Substitutions in a nanobody against Gyeongsanvirus internal virion protein A

Target, internal virion protein A from Gyeongsanvirus (possibly one domain of it): MNGLPSEMNLLLGFRTSNRLYAVVWGEEIVAVFGIGGVPGVIGFPWMLASPSLSKIRKSFLRECREYVAGMLQEYRHLENYVWAKNEVHIQWLKWLGFEFEPAAPFGINDEPFHRFYRSM

Starting nanobody, numbered sequentially along the chain: QVQLVESGGGLVQPGGSLRLSCAASGFTLRDYQSSWVRQAPGEGFEWVSSIRGKGHTSDGDSAKGRFTTSRDDAKNTLYLQMSNLQPEDTGVYYCATTEMVGGIPLDVSWGQGTQVTVSS

The predicted pose of the binder on its target:
Amino acid sequence: MNGLPSEMNLLLGFRTSNRLYAVVWGEEIVAVFGIGGVPGVIGFPWMLASPSLSKIRKSFLRECREYVAGMLQEYRHLENYVWAKNEVHIQWLKWLGFEFEPAAPFGINDEPFHRFYRSM
Amino acid sequence: QVQLVESGGGLVQPGGSLRLSCAASGFTLRDYQSSWVRQAPGEGFEWVSSIRGKGHTSDGDSAKGRFTTSRDDAKNTLYLQMSNLQPEDTGVYYCATTEMVGGIPLDVSWGQGTQVTVSS
């Protein structure tokens, strides 16, 4: 039996750098996401997700638009890097209104990553 | 002790150039995301530019085509080369650093700022 999450848990991060949110489906945490950086200037949204998030992805992505809007109000410019082979997350970020640079080598193994961004 | 010290500001005429420096001590800039941020009189903070990793830069709208951000890892120093300065560029310029672990932002540090004044 699949259903929508019974609750969205909020766990605020550090006042100066990071806000944390847990996405819960039943008793399972299926994702943790948040943002940190320099308020009023630049924020770095991030997410760690399990495969189980796919079961509620439509509801999750709809809710995410409100979180992204709040992040933009607080930080004014958002950016980070996403692995170029993570096609699902790339499509999610595009649906959330992020723009993308072409993939380029990044990180410890020079794997291809896209810089994604969105500004007020 | 972690410190960021900006320098290189001053009074310049319109069309002029300045090179700002941000010397870091107590940590290695290469391991952090670094940004130039400015604040004009009576206004909020504005993101100018950023540098991360092996020298991946991104520029805010005000910096594109006129300002270049760079980092000298041997000197642990961040630079902002500004050209074609205009009165609207007047303000206090700060460097701000965000510790990044696997794309997740942690602590943020600020310098004290350096004044840039553009007037005839």
């Amino acid at each position: 039996m699949n259903g929508l999450p019974s609750e969205m848990n909020l766990l605020l991060g550090f006042r100066t750098s990071n806000r944390l949110y847990a996405v819960v489906w039943g008793e399972e945490i299926v994702a943790v996401f948040g943002i940190g950086g320099v308020p009023g200037v630049i924020g770095f949204p991030w997410m760690l997700a399990s495969p189980s998030l796919s079961k509620i992805r439509k509801s999750f992505l709809r809710e995410c638009r409100e979180y992204v809007a709040g992040m933009l109000q607080e930080y004014r410019h958002l950016e980070n890097y996403v692995w170029a082979k993570n096609e699902v997350h790339i499509q999610w970020l595009k649906w959330l209104g992020f723009e993308f640079e072409p993939a380029a080598p990044f990180g410890i193994n020079d794997e291809p990553f896209h810089r994604f961004y969105r500004s007020m | 002790q972690v410190q960021l010290v900006e320098s290189g500001g001053g009074l310049v005429q319109p069309g002029g150039s300045l090179r700002l420096s941000c010397a870091a001590s107590g940590f290695t800039l290469r391991d952090y995301q670094s940004s130039w941020v400015r604040q004009a009189p009576g206004e909020g903070f504005e993101w100018v530019s950023s540098i991360r990793g092996k020298g991946h830069t991104s520029d805010g709208d005000s910096a594109k085509g006129r300002f270049t951000t760079s980092r000298d890892d041997a000197k642990n120093t961040l630079y902002l080369q500004m050209s074609n300065l205009q009165p609207e560029d007047t303000g206090v310029y700060y460097c701000a650093t965000t510790e990044m672990v696997g794309g997740i932002p942690l602590d943020v540090s600020w310098g004290q700022g350096t004044q840039v004044t553009v007037s005839s």

All structures and binding effects described here are computed rather than measured.

Step 1. Problem: The binder's Thr98 rests against target Phe44, and its Leu106 grazes target Ser17. Is the T98N/L106V variant predicted to bind better than, worse than, or the same as the starting design? Solution: Far worse. The variant cannot be placed reliably on the target. Asparagine may be too polar beside the aromatic ring, but the two substitutions cannot be judged separately. Neither is kept.

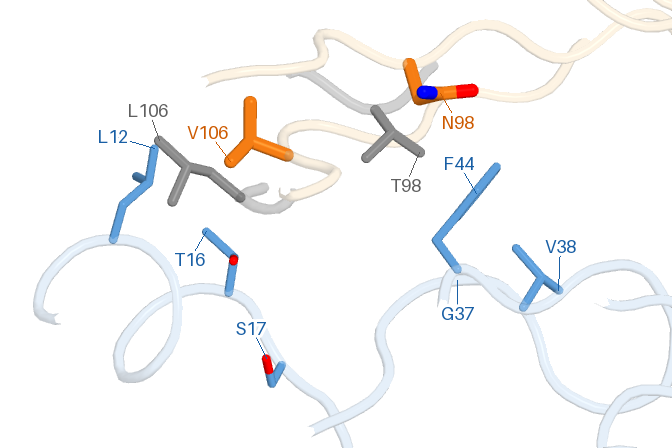
T98N/L106V near target Ser17 and Phe44, with old side chains gray, new ones orange and target residues blue. These views use one predicted model apiece and draw its polar contacts as dashes; some don't hold up in repeat predictions, and the text doesn't count them.

Step 2. Problem: The binder's Ser58 hydrogen-bonds to target Glu79 and lies against target Arg115. Choose one label for the predicted effect of S58D: beneficial, detrimental, or neutral. Solution: Strongly detrimental, so the starting design stands. No dependable binding mode emerges. Aspartate probably fails because it replaces a hydrogen-bond donor with a negative charge beside a glutamate.

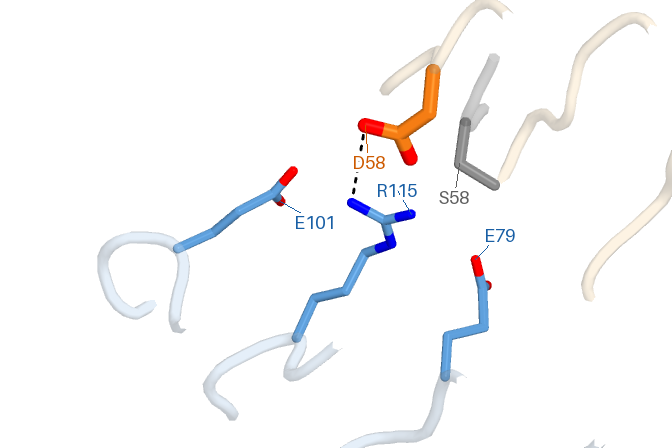
S58D beside target Glu79, Glu101 and Arg115.

Step 3. Problem: The binder's His56 touches target Phe106, while its Gly102 has no lasting contact. Is the effect of H56N/G102D on predicted affinity enhancing, neutral, or detrimental? Solution: Enhancing, and this becomes the best design so far. Asn56 still touches target Phe106, and Asp102 finds no steady partner. These contacts neither explain the gain nor show which substitution supplies it.

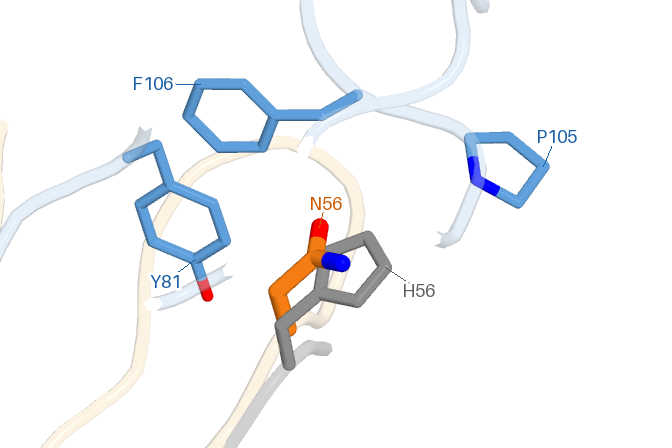
H56N beside target Tyr81, Pro105 and Phe106.

Step 4. Problem: In the binder's CDR3 loop, Ile104 contacts target Trp46 and Leu48, and Val108 contacts target Gly37. Is I104R/V108T expected to bind better than, worse than, or the same as the best design so far? Solution: Better, and both substitutions carry forward. Arg104 stays against target Trp46, and Thr108 hydrogen-bonds to the backbone of target Gly37. The binder's Gln33 gains a hydrogen bond to target Glu79, while its Pro105 backbone loses one to target Asn18. Threonine may help by adding a hydroxyl to a valine-like shape, though either substitution could be responsible.

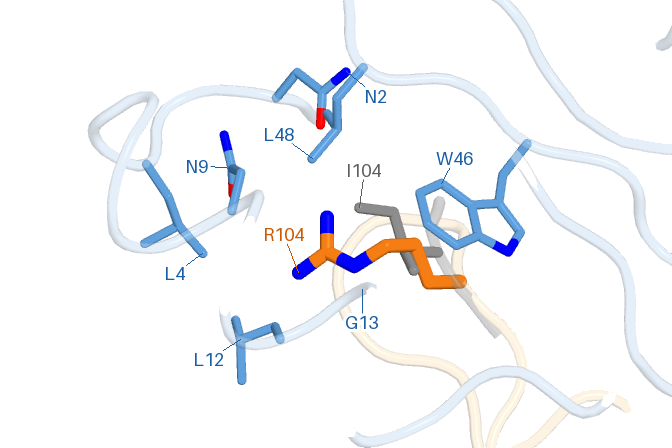
I104R near target Leu12, Trp46 and Leu48.

Step 5. Problem: The binder's Asp102 has no regular partner, whereas its Pro105 nestles against target Gly36, Phe44 and Trp46. Which label fits the prediction for D102N/P105R: beneficial, detrimental, or neutral? Solution: Highly detrimental, and the pair is dropped. The modelled complex is too uncertain to read. A long, charged arginine plausibly fits poorly where a compact proline meets two aromatic rings, although its effect is not isolated.

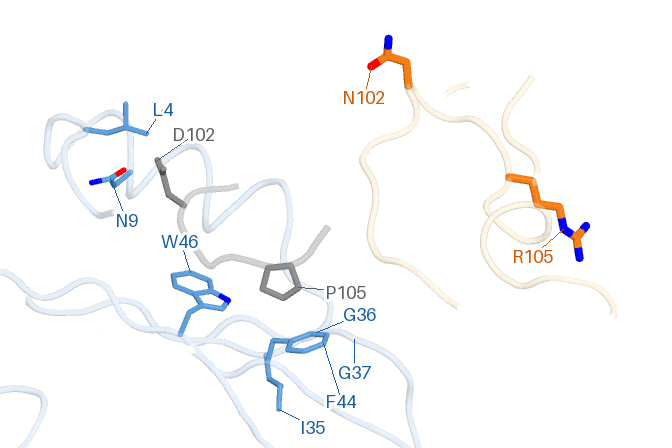
D102N/P105R, overlaid on the earlier design's pose, near target Gly36, Phe44 and Trp46.

Step 6. Problem: The binder's Ser50 and Leu106 only brush target Ile42 and Asn18, respectively. Classify the effect of S50Q/L106I on computed affinity: enhancing, neutral, or detrimental? Solution: Detrimental by a wide margin, so neither is kept. The nanobody has no convincing placement. Glutamine may need more room than serine, or isoleucine's branching may disturb the loop, but such faint contacts leave the cause open.

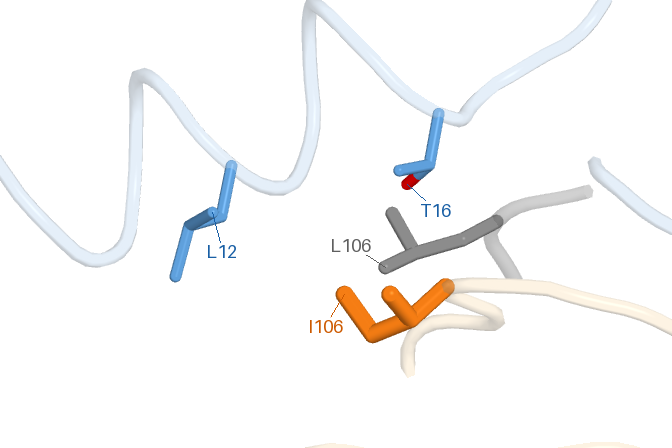
L106I near target Leu12 and Thr16.

Step 7. Problem: The binder's Ser58 still bonds to target Glu79 and touches target Arg115. With the substitutions from steps 3 and 4 present, is predicted binding better, worse, or the same with S58D? Solution: Far worse again, and serine stays. Once more there is no trustworthy pose. The repeat supports a local cause, probably repulsion from the glutamate that the nearby arginine cannot offset.

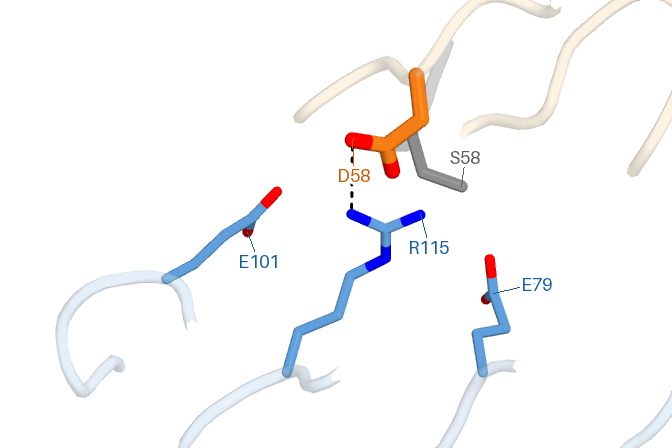
S58D among target Glu79, Glu101 and Arg115.

Step 8. Problem: The binder's Ser35 skims target Ile42, and its Lys54 forms a salt bridge with target Asp110. Choose a label for the modelled effect of S35V/K54S: beneficial, detrimental, or neutral. Solution: Strongly detrimental, and both are discarded. Val35 presses against target Ile42, Ser54 touches target Phe106 with the salt bridge gone, and the binder's Pro105 regains its backbone bond to target Asn18. Crowding at position 35 or the loss of a long side chain at 54 could be responsible.

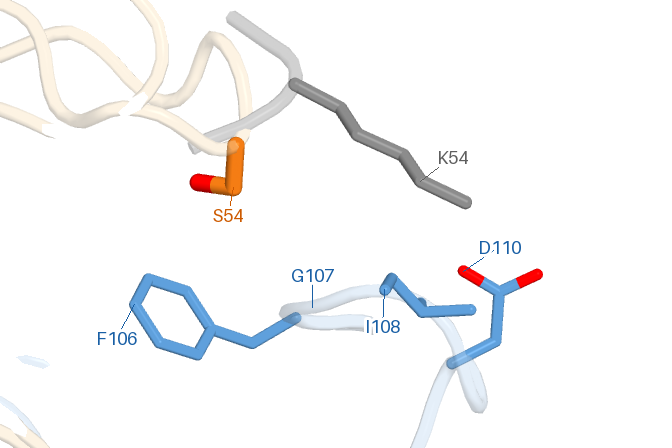
K54S near target Phe106, Ile108 and Asp110.

Step 9. Problem: The binder's Ala96 just reaches target Val38. Is the effect of A96W on predicted affinity enhancing, neutral, or detrimental? Solution: Severely detrimental, so alanine remains. Trp96 contacts target Val38 and Val41, and the binder's Pro105 bonds to target Asn18. However, the binder's Trp110 loses target Val38, and its Gln33 and Thr108 lose their bonds to target Glu79 and Gly37. The large ring seems to win its contacts by displacing its neighbours.

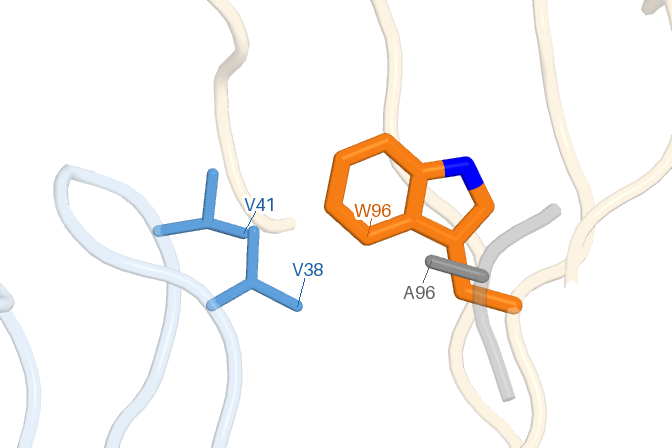
A96W beside target Val38 and Val41.

Step 10. Problem: The binder's Thr98 sits against target Phe44. Is T98L predicted to bind better than, worse than, or the same as the best design so far? Solution: Far worse, and it is not adopted. No well-defined complex results. This substitution stands alone, so a more hydrophobic side chain is evidently not enough here. Together with step 1, it suggests that threonine's compact, branched shape matters.

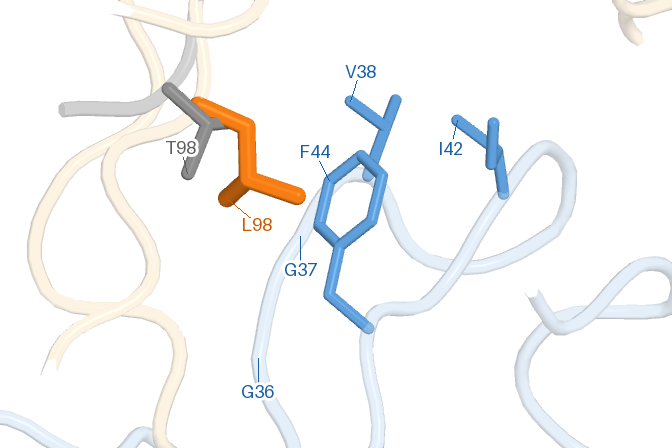
T98L, overlaid on the earlier design's pose, near target Val38, Ile42 and Phe44.

Step 11. Problem: The binder's Ser58 engages target Glu79 and Arg115, and its Ala96 lightly touches target Val38. Which label describes the computed effect of S58H/A96V: beneficial, detrimental, or neutral? Solution: Very detrimental, and neither is retained. His58 hydrogen-bonds to target Tyr81, Glu101 and Arg115, while Val96 still only grazes target Val38. Target Glu79 loses its bonds to binder positions 33 and 58. New hydrogen bonds need not improve a design: position 58 may require serine's small hydroxyl, or position 96 may reject added bulk.

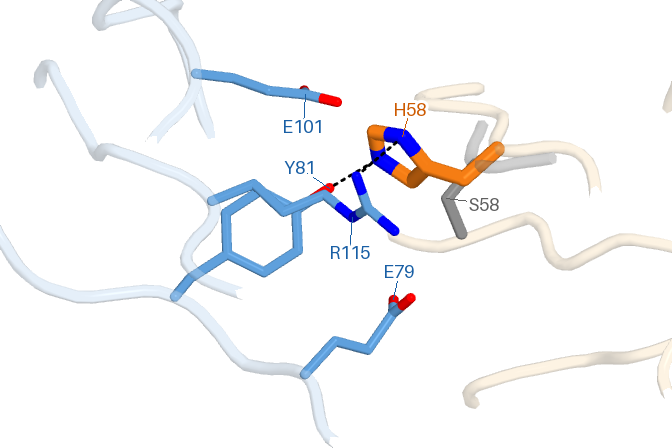
S58H among target Glu79, Tyr81, Glu101 and Arg115.

Step 12. Problem: The binder's Gln33 touches target Phe44 and bonds to target Glu79, and its Gly103 backbone bonds to target Asn80. Classify the effect of Q33I/G103L on expected affinity: enhancing, neutral, or detrimental? Solution: Heavily detrimental, so the pair is set aside. The binding geometry is unresolved. Glycine may permit a close backbone approach that leucine blocks, though isoleucine could also contribute.

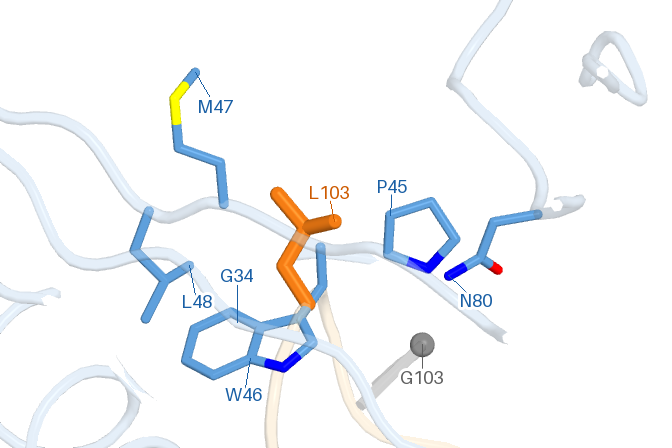
G103L, overlaid on the earlier design's pose, near target Trp46, Leu48 and Asn80.

Step 13. Problem: The binder's Gln33 retains its contact with target Phe44 and its hydrogen bond to target Glu79. Is predicted binding better, worse, or the same with Q33V? Solution: Better, making this the best design so far. Val33 keeps the aromatic contact and gives up the hydrogen bond. A small nonpolar group probably suits the ring better than a flexible amide, which must shed water to bind. This points toward G103L as the difficulty in step 12, although isoleucine is larger than valine.

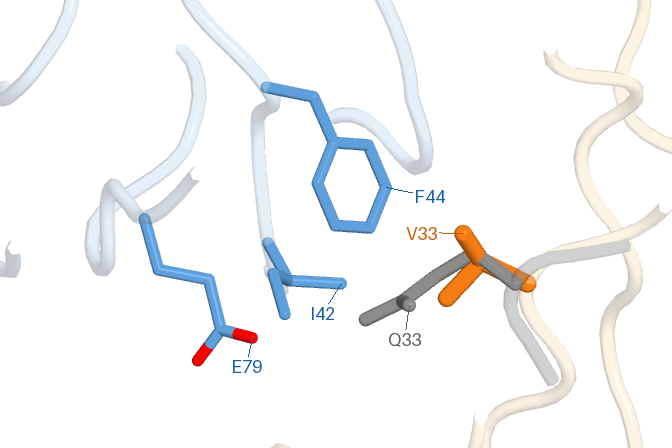
Q33V beside target Ile42, Phe44 and Glu79.

Step 14. Problem: The binder's Lys54 pairs with target Asp110 and hydrogen-bonds to the backbone of target Ile108. Choose one label for the predicted effect of K54E: beneficial, detrimental, or neutral. Solution: Roughly neutral, and lysine stays. Glu54 lies against target Phe106 and Gly107, bonding to the latter's backbone. The binder's Arg52 and Asn56 gain contacts with target Phe44 and Tyr81, respectively. These may compensate for the salt bridge, whose loss alone now seems unlikely to explain step 8.

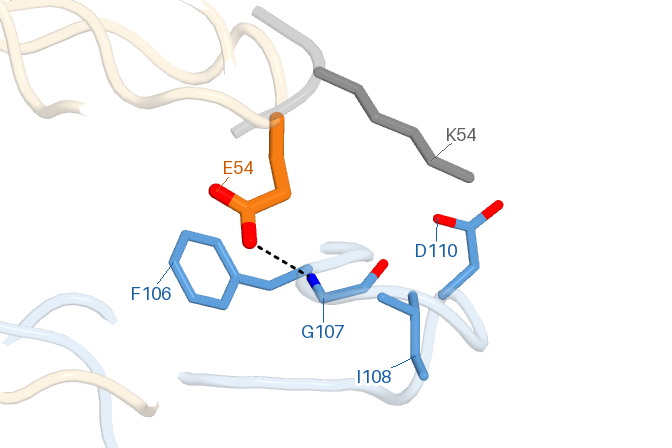
K54E near target Phe106, Gly107, Ile108 and Asp110.

Step 15. Problem: The binder's Asn56 touches target Phe106 and now bonds to the backbone of target Pro105, while the binder's Asp107 brushes target Arg15. Is the effect of N56I/D107I on modelled affinity enhancing, neutral, or detrimental? Solution: Sharply detrimental, and both are rejected. The variant has no credible docking arrangement. Isoleucine's side chain can neither hydrogen-bond nor attract arginine, and either loss might matter.

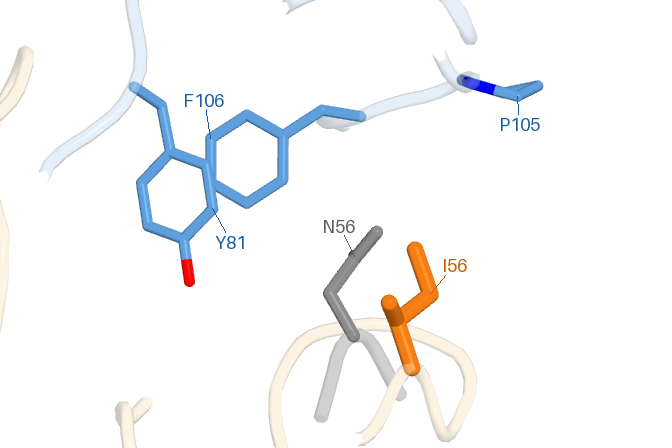
N56I beside target Tyr81, Pro105 and Phe106.

Step 16. Problem: The binder's Thr98 meets target Phe44, and its Asp107 scarcely reaches target Arg15. Is T98F/D107Q expected to bind better than, worse than, or the same as the best design so far? Solution: Far worse, so neither carries forward. Its position on the target is uncertain. Phenylalanine probably overfills the space that threonine fits, although removing the charge at 107 may also cost something.

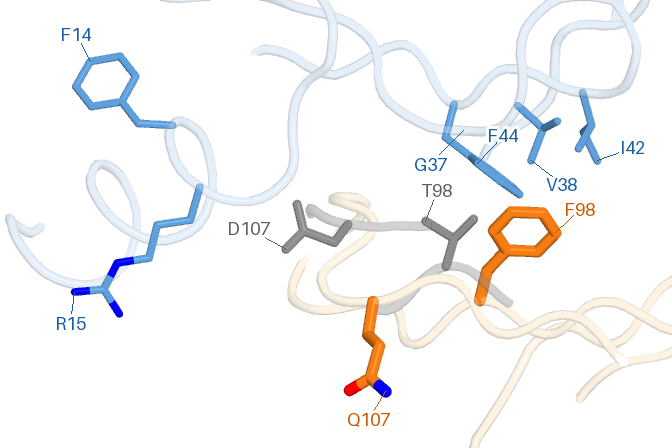
T98F/D107Q near target Arg15, Val38 and Phe44.

The best design overall carries Q33V/H56N/G102D/I104R/V108T. Its interface is modelled with confidence, and it is predicted to bind far better than the starting nanobody.

Final sequence: QVQLVESGGGLVQPGGSLRLSCAASGFTLRDYVSSWVRQAPGEGFEWVSSIRGKGNTSDGDSAKGRFTTSRDDAKNTLYLQMSNLQPEDTGVYYCATTEMVDGRPLDTSWGQGTQVTVSS

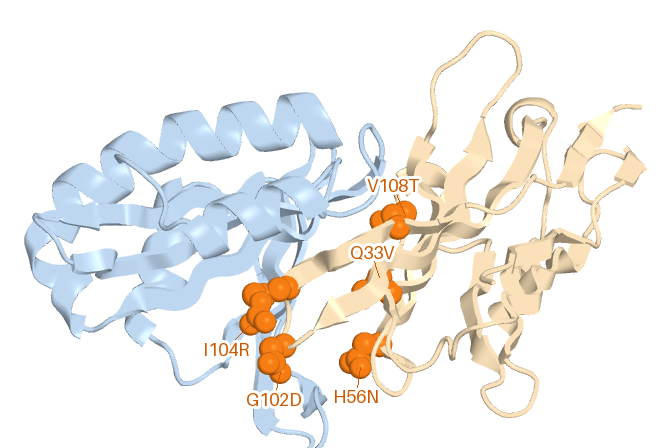
The whole final complex, with the target pale blue, the binder pale orange and side chains that differ from the start as orange spheres.

The predictions favor compact binder side chains around target Phe44: valine at 33, threonine at 98 and proline at 105, accompanied by Met100. The binder's framework residues Val37, Phe45, Trp47 and Trp110 cover the hydrophobic patch of target Val38, Val41 and Ile42, and its Arg52 engages target Asn80, Tyr81 and Phe106, although none of these five is varied here.

The favored polar contacts run from binder Ser58 to target Glu79, from the binder's Gly103 backbone to target Asn80, and from binder Asn56 and Thr108 to the target backbone. The binder's Arg104 is accommodated against target Trp46, but the gains involving 56, 102, 104 and 108 are known only in pairs. Binder position 54 accepts lysine or glutamate.

The predictions argue most clearly against aspartate at 58, tryptophan at 96 and leucine at 98. Paired substitutions also suggest avoiding other replacements at 58 and 98, and extra bulk at 35, 103 and 105.